The target is a phosphatase from Haloplanus aerogenes.

Target sequence: MDHQTMINSFKRSVLAPVADDLYLGNQLAAESRYHDRRFDHVLTVSHAKAPLTTVHRPLQDNERVDQGAFTEAVKTARTLFRPSGSVLIHCAAGISRSPTVVATALTAERHVRSFELAIEMVRDSRPHVSPHPALLQCAEQYLNESIDRNAVQGTSLRVRAIRTVREINRWRSTPQKS

Starting minibinder: MLSERDREEILEEIQDRAFEILDDYEDEDGEPVSDEREDEFFAGLAMAFLDGEIDADRILDRAIRRFR

Backbone model:
Amino acid sequence: MDHQTMINSFKRSVLAPVADDLYLGNQLAAESRYHDRRFDHVLTVSHAKAPLTTVHRPLQDNERVDQGAFTEAVKTARTLFRPSGSVLIHCAAGISRSPTVVATALTAERHVRSFELAIEMVRDSRPHVSPHPALLQCAEQYLNESIDRNAVQGTSLRVRAIRTVREINRWRSTPQKS
Amino acid sequence: MLSERDREEILEEIQDRAFEILDDYEDEDGEPVSDEREDEFFAGLAMAFLDGEIDADRILDRAIRRFR
Repeated sequence: MDHQTMINSFKRSVLAPVADDLYLGNQLAAESRYHDRRFDHVLTVSHAKAPLTTVHRPLQDNERVDQGAFTEAVKTARTLFRPSGSVLIHCAAGISRSPTVVATALTAERHVRSFELAIEMVRDSRPHVSPHPALLQCAEQYLNESIDRNAVQGTSLRVRAIRTVREINRWRSTPQKS
Repeated sequence: MLSERDREEILEEIQDRAFEILDDYEDEDGEPVSDEREDEFFAGLAMAFLDGEIDADRILDRAIRRFR
């Protein structure tokens, strides 16, 4: 296997349909060379723009995220939901910033009855979604409602579940001593 | 032995974390990572994985050290 084939194994676009004409993705979803899907609007909420970006609302994925920046990203997403046409909302990995913006916008537009259900809707297509706690705080302030953190935080729990399944599959052939 | 599903989950986690690490990167001029540097980073991840390392933290740590 050559190095380019190995690199390509680690560089895959994530393009997750969330609702009619609404997509979530990673960085590569906003680059036309990794898929043939067209979008009328591409909202980028990562630090770096992407080649297909039409609107850039960068967000930090840490404790320093600005509430004003989050509010502007959500307002932009809500504006983009209203016209006909396809919308991609993405960040670097598609697991924290863009899912939180999408879920907040869907909840604010009343497409779902709660933020937790919006996250479940997103997780149907992007199971690894794991919003940063600081972004959840921004969403709580925007929506003026509590978010059940245990219901929505998740990558570490999913990794633990994967590792647990892996250990179960190994036990039948490998005692712990060698 | 890892199942095909378990291998895919580890690779997806490594990819996700790699893109987040690279999105935080700025060079001395404040510019984001170049495509060439991005490919070097992913090549480092692939090398660690092929060497048999399956711990995502260790794979990422090795790639970060080579990146500098």

Nothing here is measured: all structures and effects on binding come from computational prediction.

## Step 1

The starting design, the first template, receives three swaps: Ile14 to Val, Phe19 to Asp and Ile54 to Thr. In helix 1, Ile14 rests on target Phe10, and Phe19 lies against target Gln27, Leu28 and Ala92. Ile54, in a loop, has no lasting target contact. Against the template, the trio likely loses heavily on binding. No reliable placement emerges. Charging a largely nonpolar contact at position 19 is a plausible cause, but the swaps are not separated.

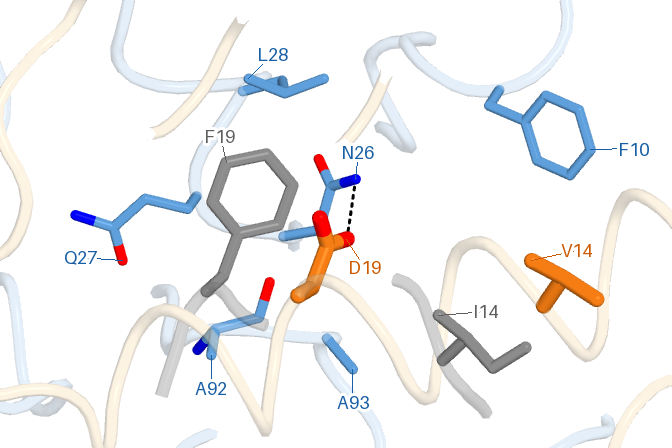
Phe19 to Asp and Ile14 to Val, with old side chains gray, new ones orange, and target residues, including Phe10, Leu28 and Ala92, blue. Here and below, any dashes link polar atoms that lie close in one sampled model; the text counts only contacts that most of the models share.

## Step 2

Helix 1 takes Leu11 to Glu and Glu20 to Trp. Leu11 touches target Phe10, while Glu20, though near target Asp61, pairs with target Arg97 and hydrogen-bonds to the target's Ala93 backbone. Incorporating both is predicted to reduce affinity sharply. The binder shifts, with Glu11 keeping target Phe10 and pairing with Arg12, and Trp20 meeting target Ile95, Ile162 and Arg166. These gains may not compensate for the lost polar anchor at position 20.

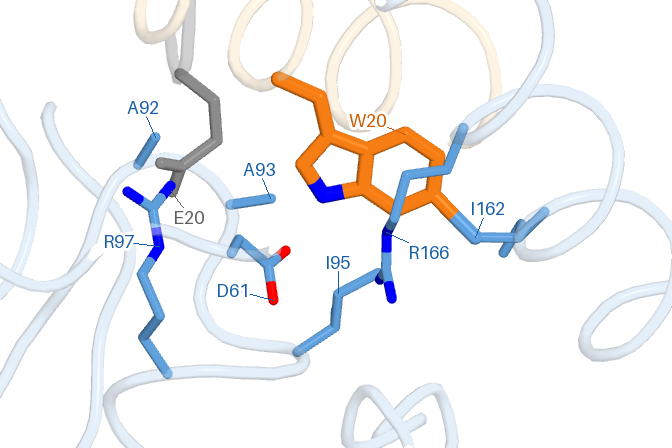
Glu20 to Trp, with target Ala93, Ile95, Arg97, Ile162 and Arg166.

## Step 3

Asp6 to Asn, in helix 1, accompanies Ile54 to Thr. Asp6 only grazes target Ile162, Arg166 and Asn169, and Ile54 is off the interface. The pair's predicted effect is to leave binding about as it is, and the template stays. Although the binder moves, neither new residue holds a target contact, suggesting that both positions are peripheral.

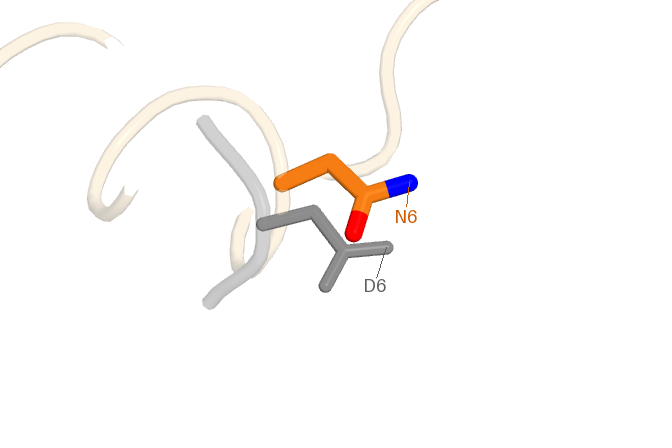
Asp6 to Asn, with the old binder overlaid on the new pose and no target residue near enough to draw.

## Step 4

The swap is Glu9 to Ile in helix 1. Glu9 forms a salt bridge with target Arg158, hydrogen-bonds to His128 and touches Ile162. Against the template, Ile9 likely ties on binding and is not kept. The binder repositions, bringing Ile9 against target Ala161 and binder Glu13 against target Ile162. New packing may offset the lost polar bonds.

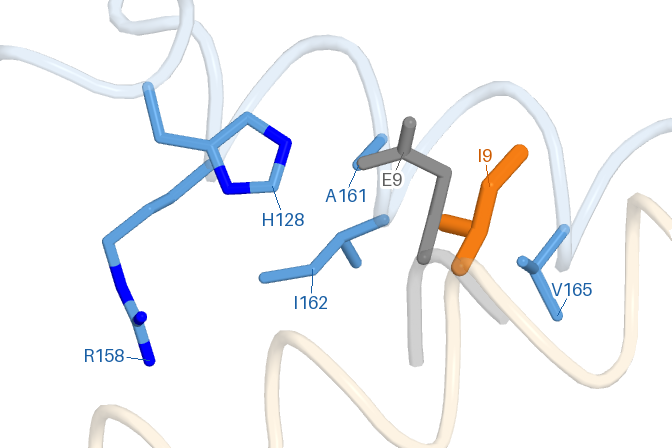
Glu9 to Ile, with target His128, Arg158, Ala161 and Ile162.

## Step 5

Helix 1 receives Ile10 to Glu and Phe19 to Ser. Ile10 brushes target Arg166, and Phe19 covers target Gln27, Leu28 and Ala92. Incorporating the two is expected to lower affinity greatly. The model cannot place the binder with confidence. A small polar residue probably leaves the Leu28 patch uncovered, though Glu10 could also disturb the binder's own packing.

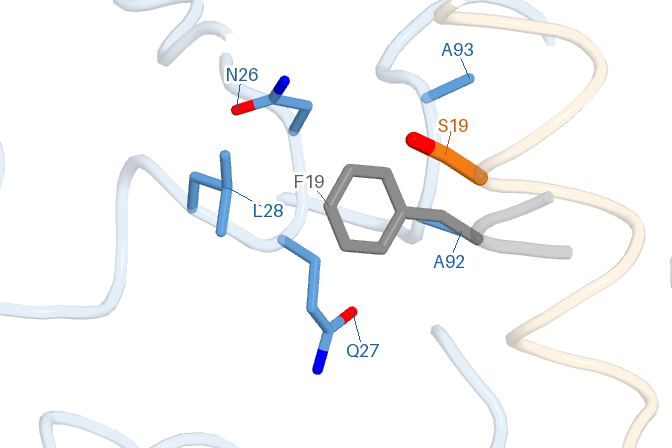
Phe19 to Ser, with target Gln27, Leu28 and Ala92.

## Step 6

The swap is Leu11 to Lys, at a helix 1 position touching target Phe10. Its predicted effect is to strengthen binding, and this design becomes the template. Lys11 keeps the Phe10 contact, as its long aliphatic stem allows, and the binder resettles with Asp39 of helix 2 against target Ile7. The new placement may account for the gain, which the contacts at position 11 do not explain.

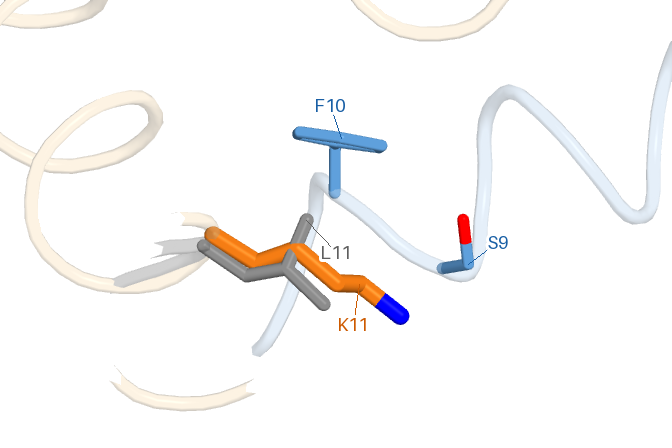
Leu11 to Lys, with the old binder overlaid on the new pose, beside target Ser9 and Phe10.

## Step 7

The swaps are Gln15 to Asn and Asp29 to Thr in helix 1, and Gly44 to Thr in helix 2. Gln15 lies along target Phe10, Lys11 and Arg12 and hydrogen-bonds to the Arg12 backbone, while the other two make no steady target contact. Against the template, the set likely wins on binding, and all three are carried forward.

The shorter Asn15 retains the backbone bond and the Phe10 contact. Binder Asp27 replaces Glu26 as a hydrogen-bond partner of target His47, and binder Lys11 nears the like-charged target Arg12. A compact amide may fit position 15 better, but no single swap can be credited.

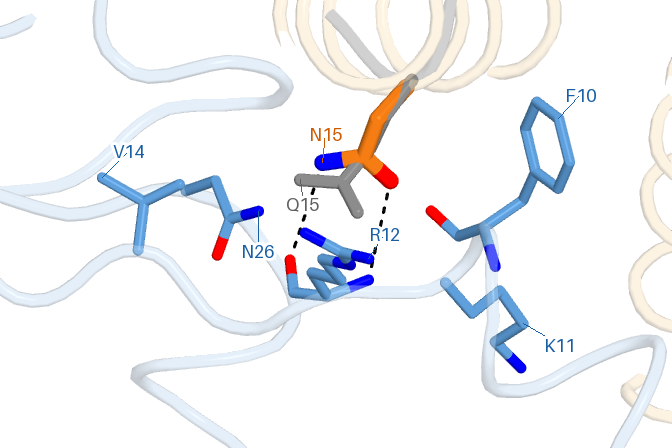
Gln15 to Asn, with target Phe10, Lys11 and Arg12.

## Step 8

Phe19 to Leu is combined with Leu45 to Ala in helix 2. Phe19 sits against target Gln27, Leu28 and Ala92, and Leu45 now only skims target Phe10. Incorporating both is predicted to boost affinity, giving a new template.

Leu19 touches target Asn26, Leu28 and Ala92, and Ala45 is clear of the target. Binder Asp16, Arg17 and Glu20 gain packing against target Arg158, Ala161 and Ala92, respectively, although hydrogen bonds from binder Asp27 and Glu38 to target His47 and Gln27 disappear. A smaller but still nonpolar residue 19 may let helix 1 seat more closely, though Ala45 could also contribute.

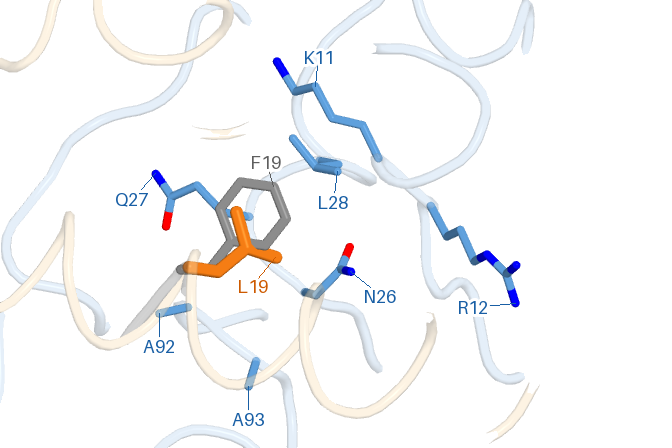
Phe19 to Leu, with target Asn26, Gln27, Leu28 and Ala92.

## Step 9

The swaps are Ile14 to Asn in helix 1 and Phe42 to Ile in helix 2. Both old residues contact target Phe10, and Phe42 also reaches target Lys11. Together they are predicted to weaken binding severely. The binder docks differently, with Asn14 grazing target Arg158 and Ile42 out of contact. The likely reason is that the nonpolar cradle for target Phe10 is dismantled from two sides.

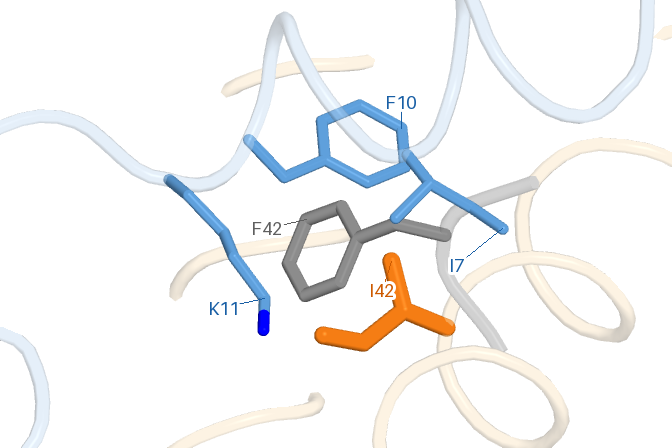
Phe42 to Ile, with target Ile7, Phe10 and Lys11.

## Step 10

The swap is Glu28 to Ser, late in helix 1, where Glu28 leans on target Trp171. Against the template, Ser28 likely ties on binding and is not adopted. It still touches Trp171, as binder Asp24 now does, so this contact appears to need neither length nor charge.

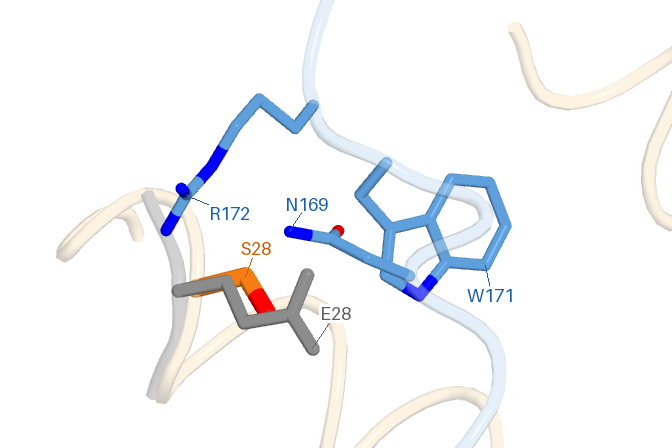
Glu28 to Ser, with target Asn169, Trp171 and Arg172.

## Step 11

Each helix takes a swap: Asn15 to Tyr, Ala46 to Met and Phe67 to Val. Asn15 hydrogen-bonds to the target's Arg12 backbone, Ala46 faces target Met6 and Phe10, and Phe67 touches target Trp171. Incorporating all three is expected to cut affinity steeply.

Tyr15 lies along target Phe10, Lys11 and Arg12 without the backbone bond, Met46 keeps its neighbors, and Val67 loses the tryptophan. The binder is displaced, and its Glu8 no longer pairs with target Arg12. Crowding near target Phe10 and lost aromatic packing are both plausible causes.

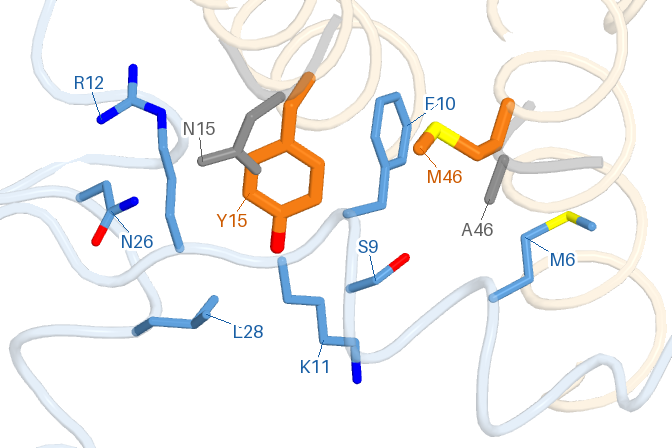
Asn15 to Tyr and Ala46 to Met, with target Met6, Phe10, Lys11 and Arg12.

## Step 12

Leu19 to Asp is paired with Arg68 to Ser at the binder's C-terminus. Leu19 contacts target Asn26, Leu28 and Ala92, while Arg68 rests on target Trp171 and hydrogen-bonds to the Arg170 backbone. The predicted effect is much weaker binding. Asp19 hydrogen-bonds to target Asn26 and keeps Ala92 but leaves Leu28, and Ser68 scarcely reaches Trp171. As in steps 1 and 5, a polar residue 19 seems ill-suited to this patch, although it is never tested alone.

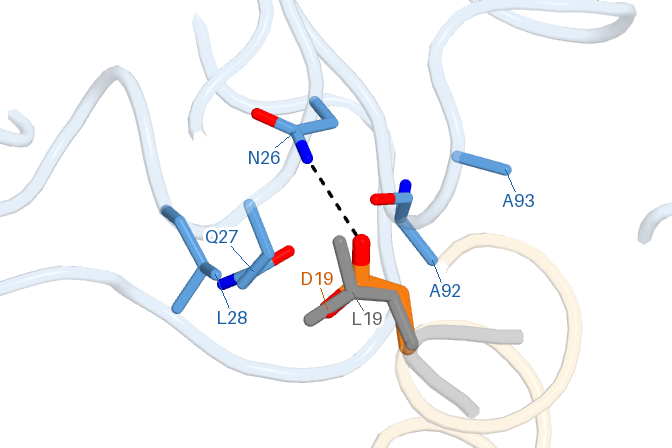
Leu19 to Asp, with target Asn26, Leu28 and Ala92.

## Step 13

Helix 1 takes Lys11 to Ala, Asp27 to Leu and Glu28 to Met. Lys11 touches target Phe10 and Arg12, Asp27 touches target His47 and hydrogen-bonds to Gln60, and Glu28 meets target Trp171. Against the template, the group likely ties on binding and is set aside. Ala11 makes only faint contact, while Leu27 and Met28 keep His47 and Trp171. The Gln60 bond and binder Asp24's salt bridge with target Arg166 are lost. These sites seem tolerant, unless opposing effects cancel.

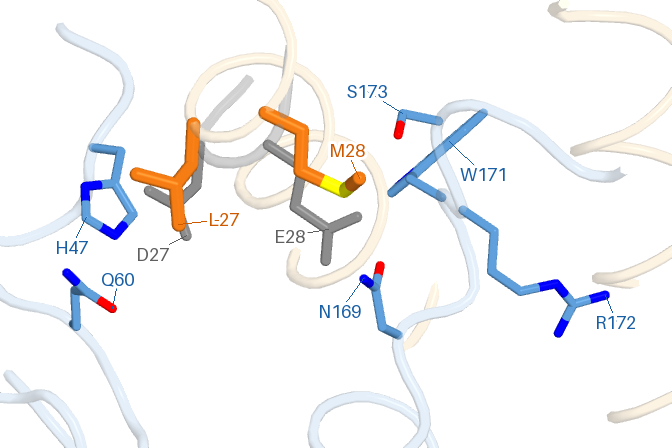
Asp27 to Leu and Glu28 to Met, with target His47, Gln60 and Trp171.

## Step 14

The swaps are Arg17 to Gln and Asp27 to Tyr, both in helix 1. Arg17 lies on target Ala161 and Ile162, and Asp27 engages target His47 and Gln60. Incorporating them is not expected to alter affinity appreciably, so the template stands. Gln17 loses contact, and binder Glu13 and Asp16 release target Arg158. Tyr27 keeps its predecessor's interactions and adds packing against Gln60, perhaps balancing those losses.

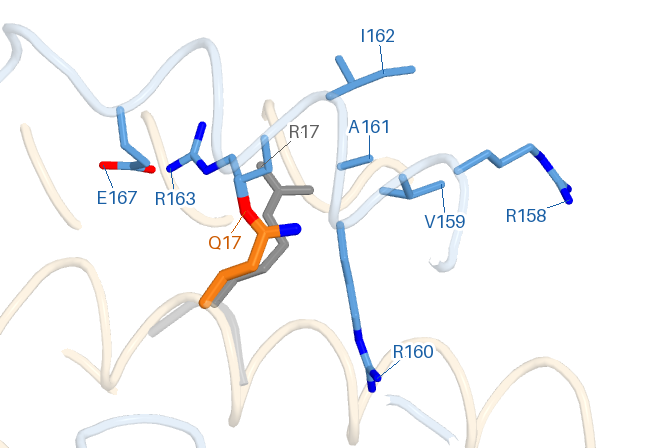
Arg17 to Gln, with target Arg158, Ala161 and Ile162.

## Step 15

Helix 1 receives Asp16 to Phe, Tyr25 to Arg and Glu26 to Asp. Asp16 forms salt bridges with target Arg126 and Arg158, Tyr25 touches target Trp171, and Glu26 touches target Ala48. Their predicted effect is to weaken binding. In a shifted complex, Phe16 meets target Ile95 and His128, Arg25 has no steady partner, and Asp26 hardly reaches Ala48. Removing an acid from between target arginines is a likely cost, even though binder Glu12 picks up Arg126.

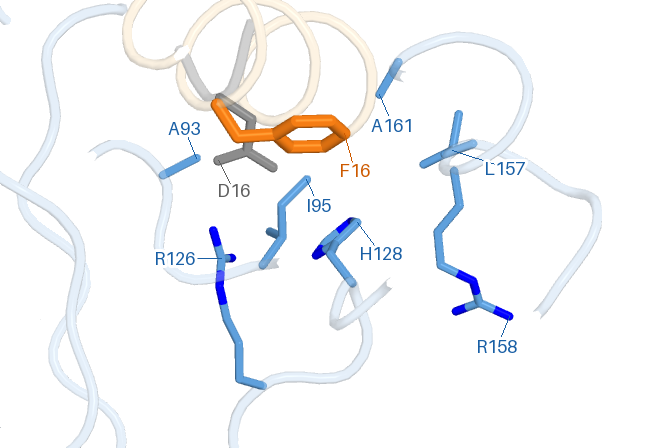
Asp16 to Phe, with target Ile95, Arg126, His128 and Arg158.

## Step 16

Tyr25 to Arg is made alone, replacing a ring that rests on target Trp171. Against the template, it likely ties on binding and is not retained. Arg25, Ile21 and Glu28 of the binder all lose touch with Trp171, so these contacts appear dispensable. The loss in step 15 therefore probably involves position 16 or 26.

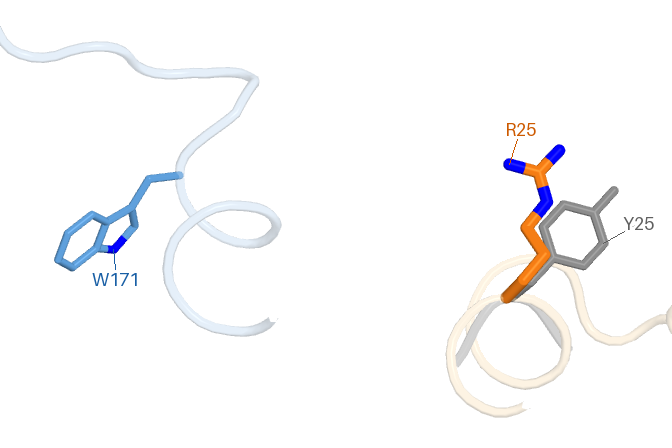
Tyr25 to Arg, with target Trp171.

## Step 17

Helix 2 takes Asp35 to Ile and Phe49 to Leu. Asp35 touches target Arg33 near the like-charged Glu31, and Phe49 contacts target Phe10. Incorporating both is predicted to reduce affinity. The binder moves, leaving Ile35 in slight contact with Arg33 and Leu49 off the target. Thinner packing around Phe10 may be responsible, though the swaps are not separated.

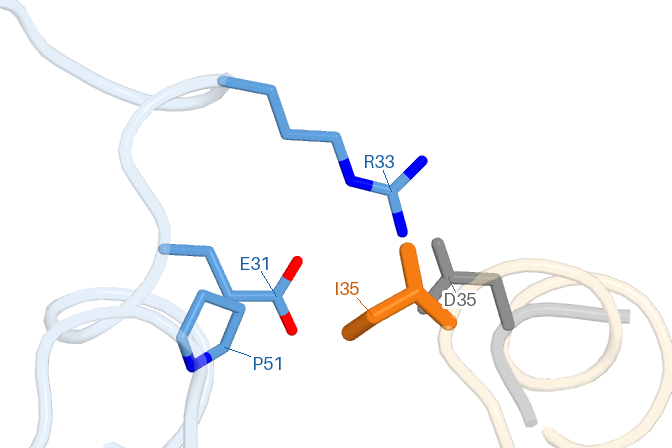
Asp35 to Ile, with the old binder overlaid on the new pose, beside target Glu31, Arg33 and Pro51.

## What the predictions favor

The best design is the template from step 8, with a confidently modelled interface and far better predicted binding than the start. It carries Leu11 to Lys, Gln15 to Asn, Phe19 to Leu, Asp29 to Thr, Gly44 to Thr and Leu45 to Ala.

Final sequence: MLSERDREEIKEEINDRALEILDDYEDETGEPVSDEREDEFFATAAMAFLDGEIDADRILDRAIRRFR

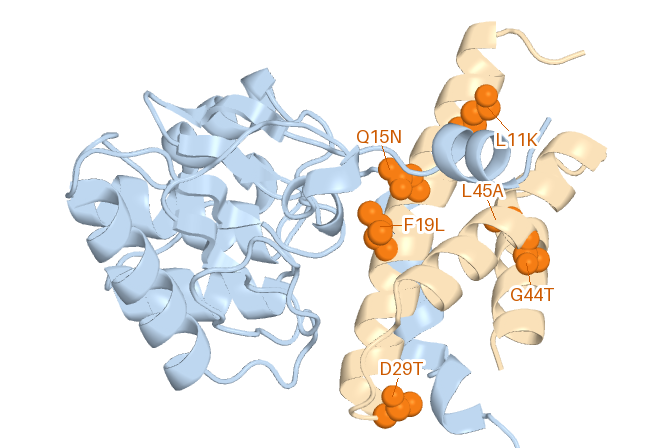
The final complex, with the target pale blue, the binder pale orange and side chains that differ from the start as orange spheres.

The predictions favor a nonpolar cradle for target Phe10, built from binder Ile14, Phe42, Ala46 and Phe49, and a hydrophobic residue such as Leu at position 19, against target Leu28 and Ala92. A small amide at position 15 suits the target's Arg12 backbone, and Lys is preferred to the original Leu at position 11.

Acids suit the target's basic patches: binder Asp16 pairs with Arg126 and Arg158, and Glu20 with Arg97 and Arg166. Binder Asp23, Glu38 and Asp39, never varied, also pair with basic target residues. Binder Phe67 and Arg68 cover target Trp171, while positions 25, 27 and 28 appear tolerant.

The changes to avoid are polar residues at position 19, aromatics at 15, 16 or 20, and smaller side chains at 14, 42 or 49. Each was tried only alongside other swaps, so these cautions remain inferences.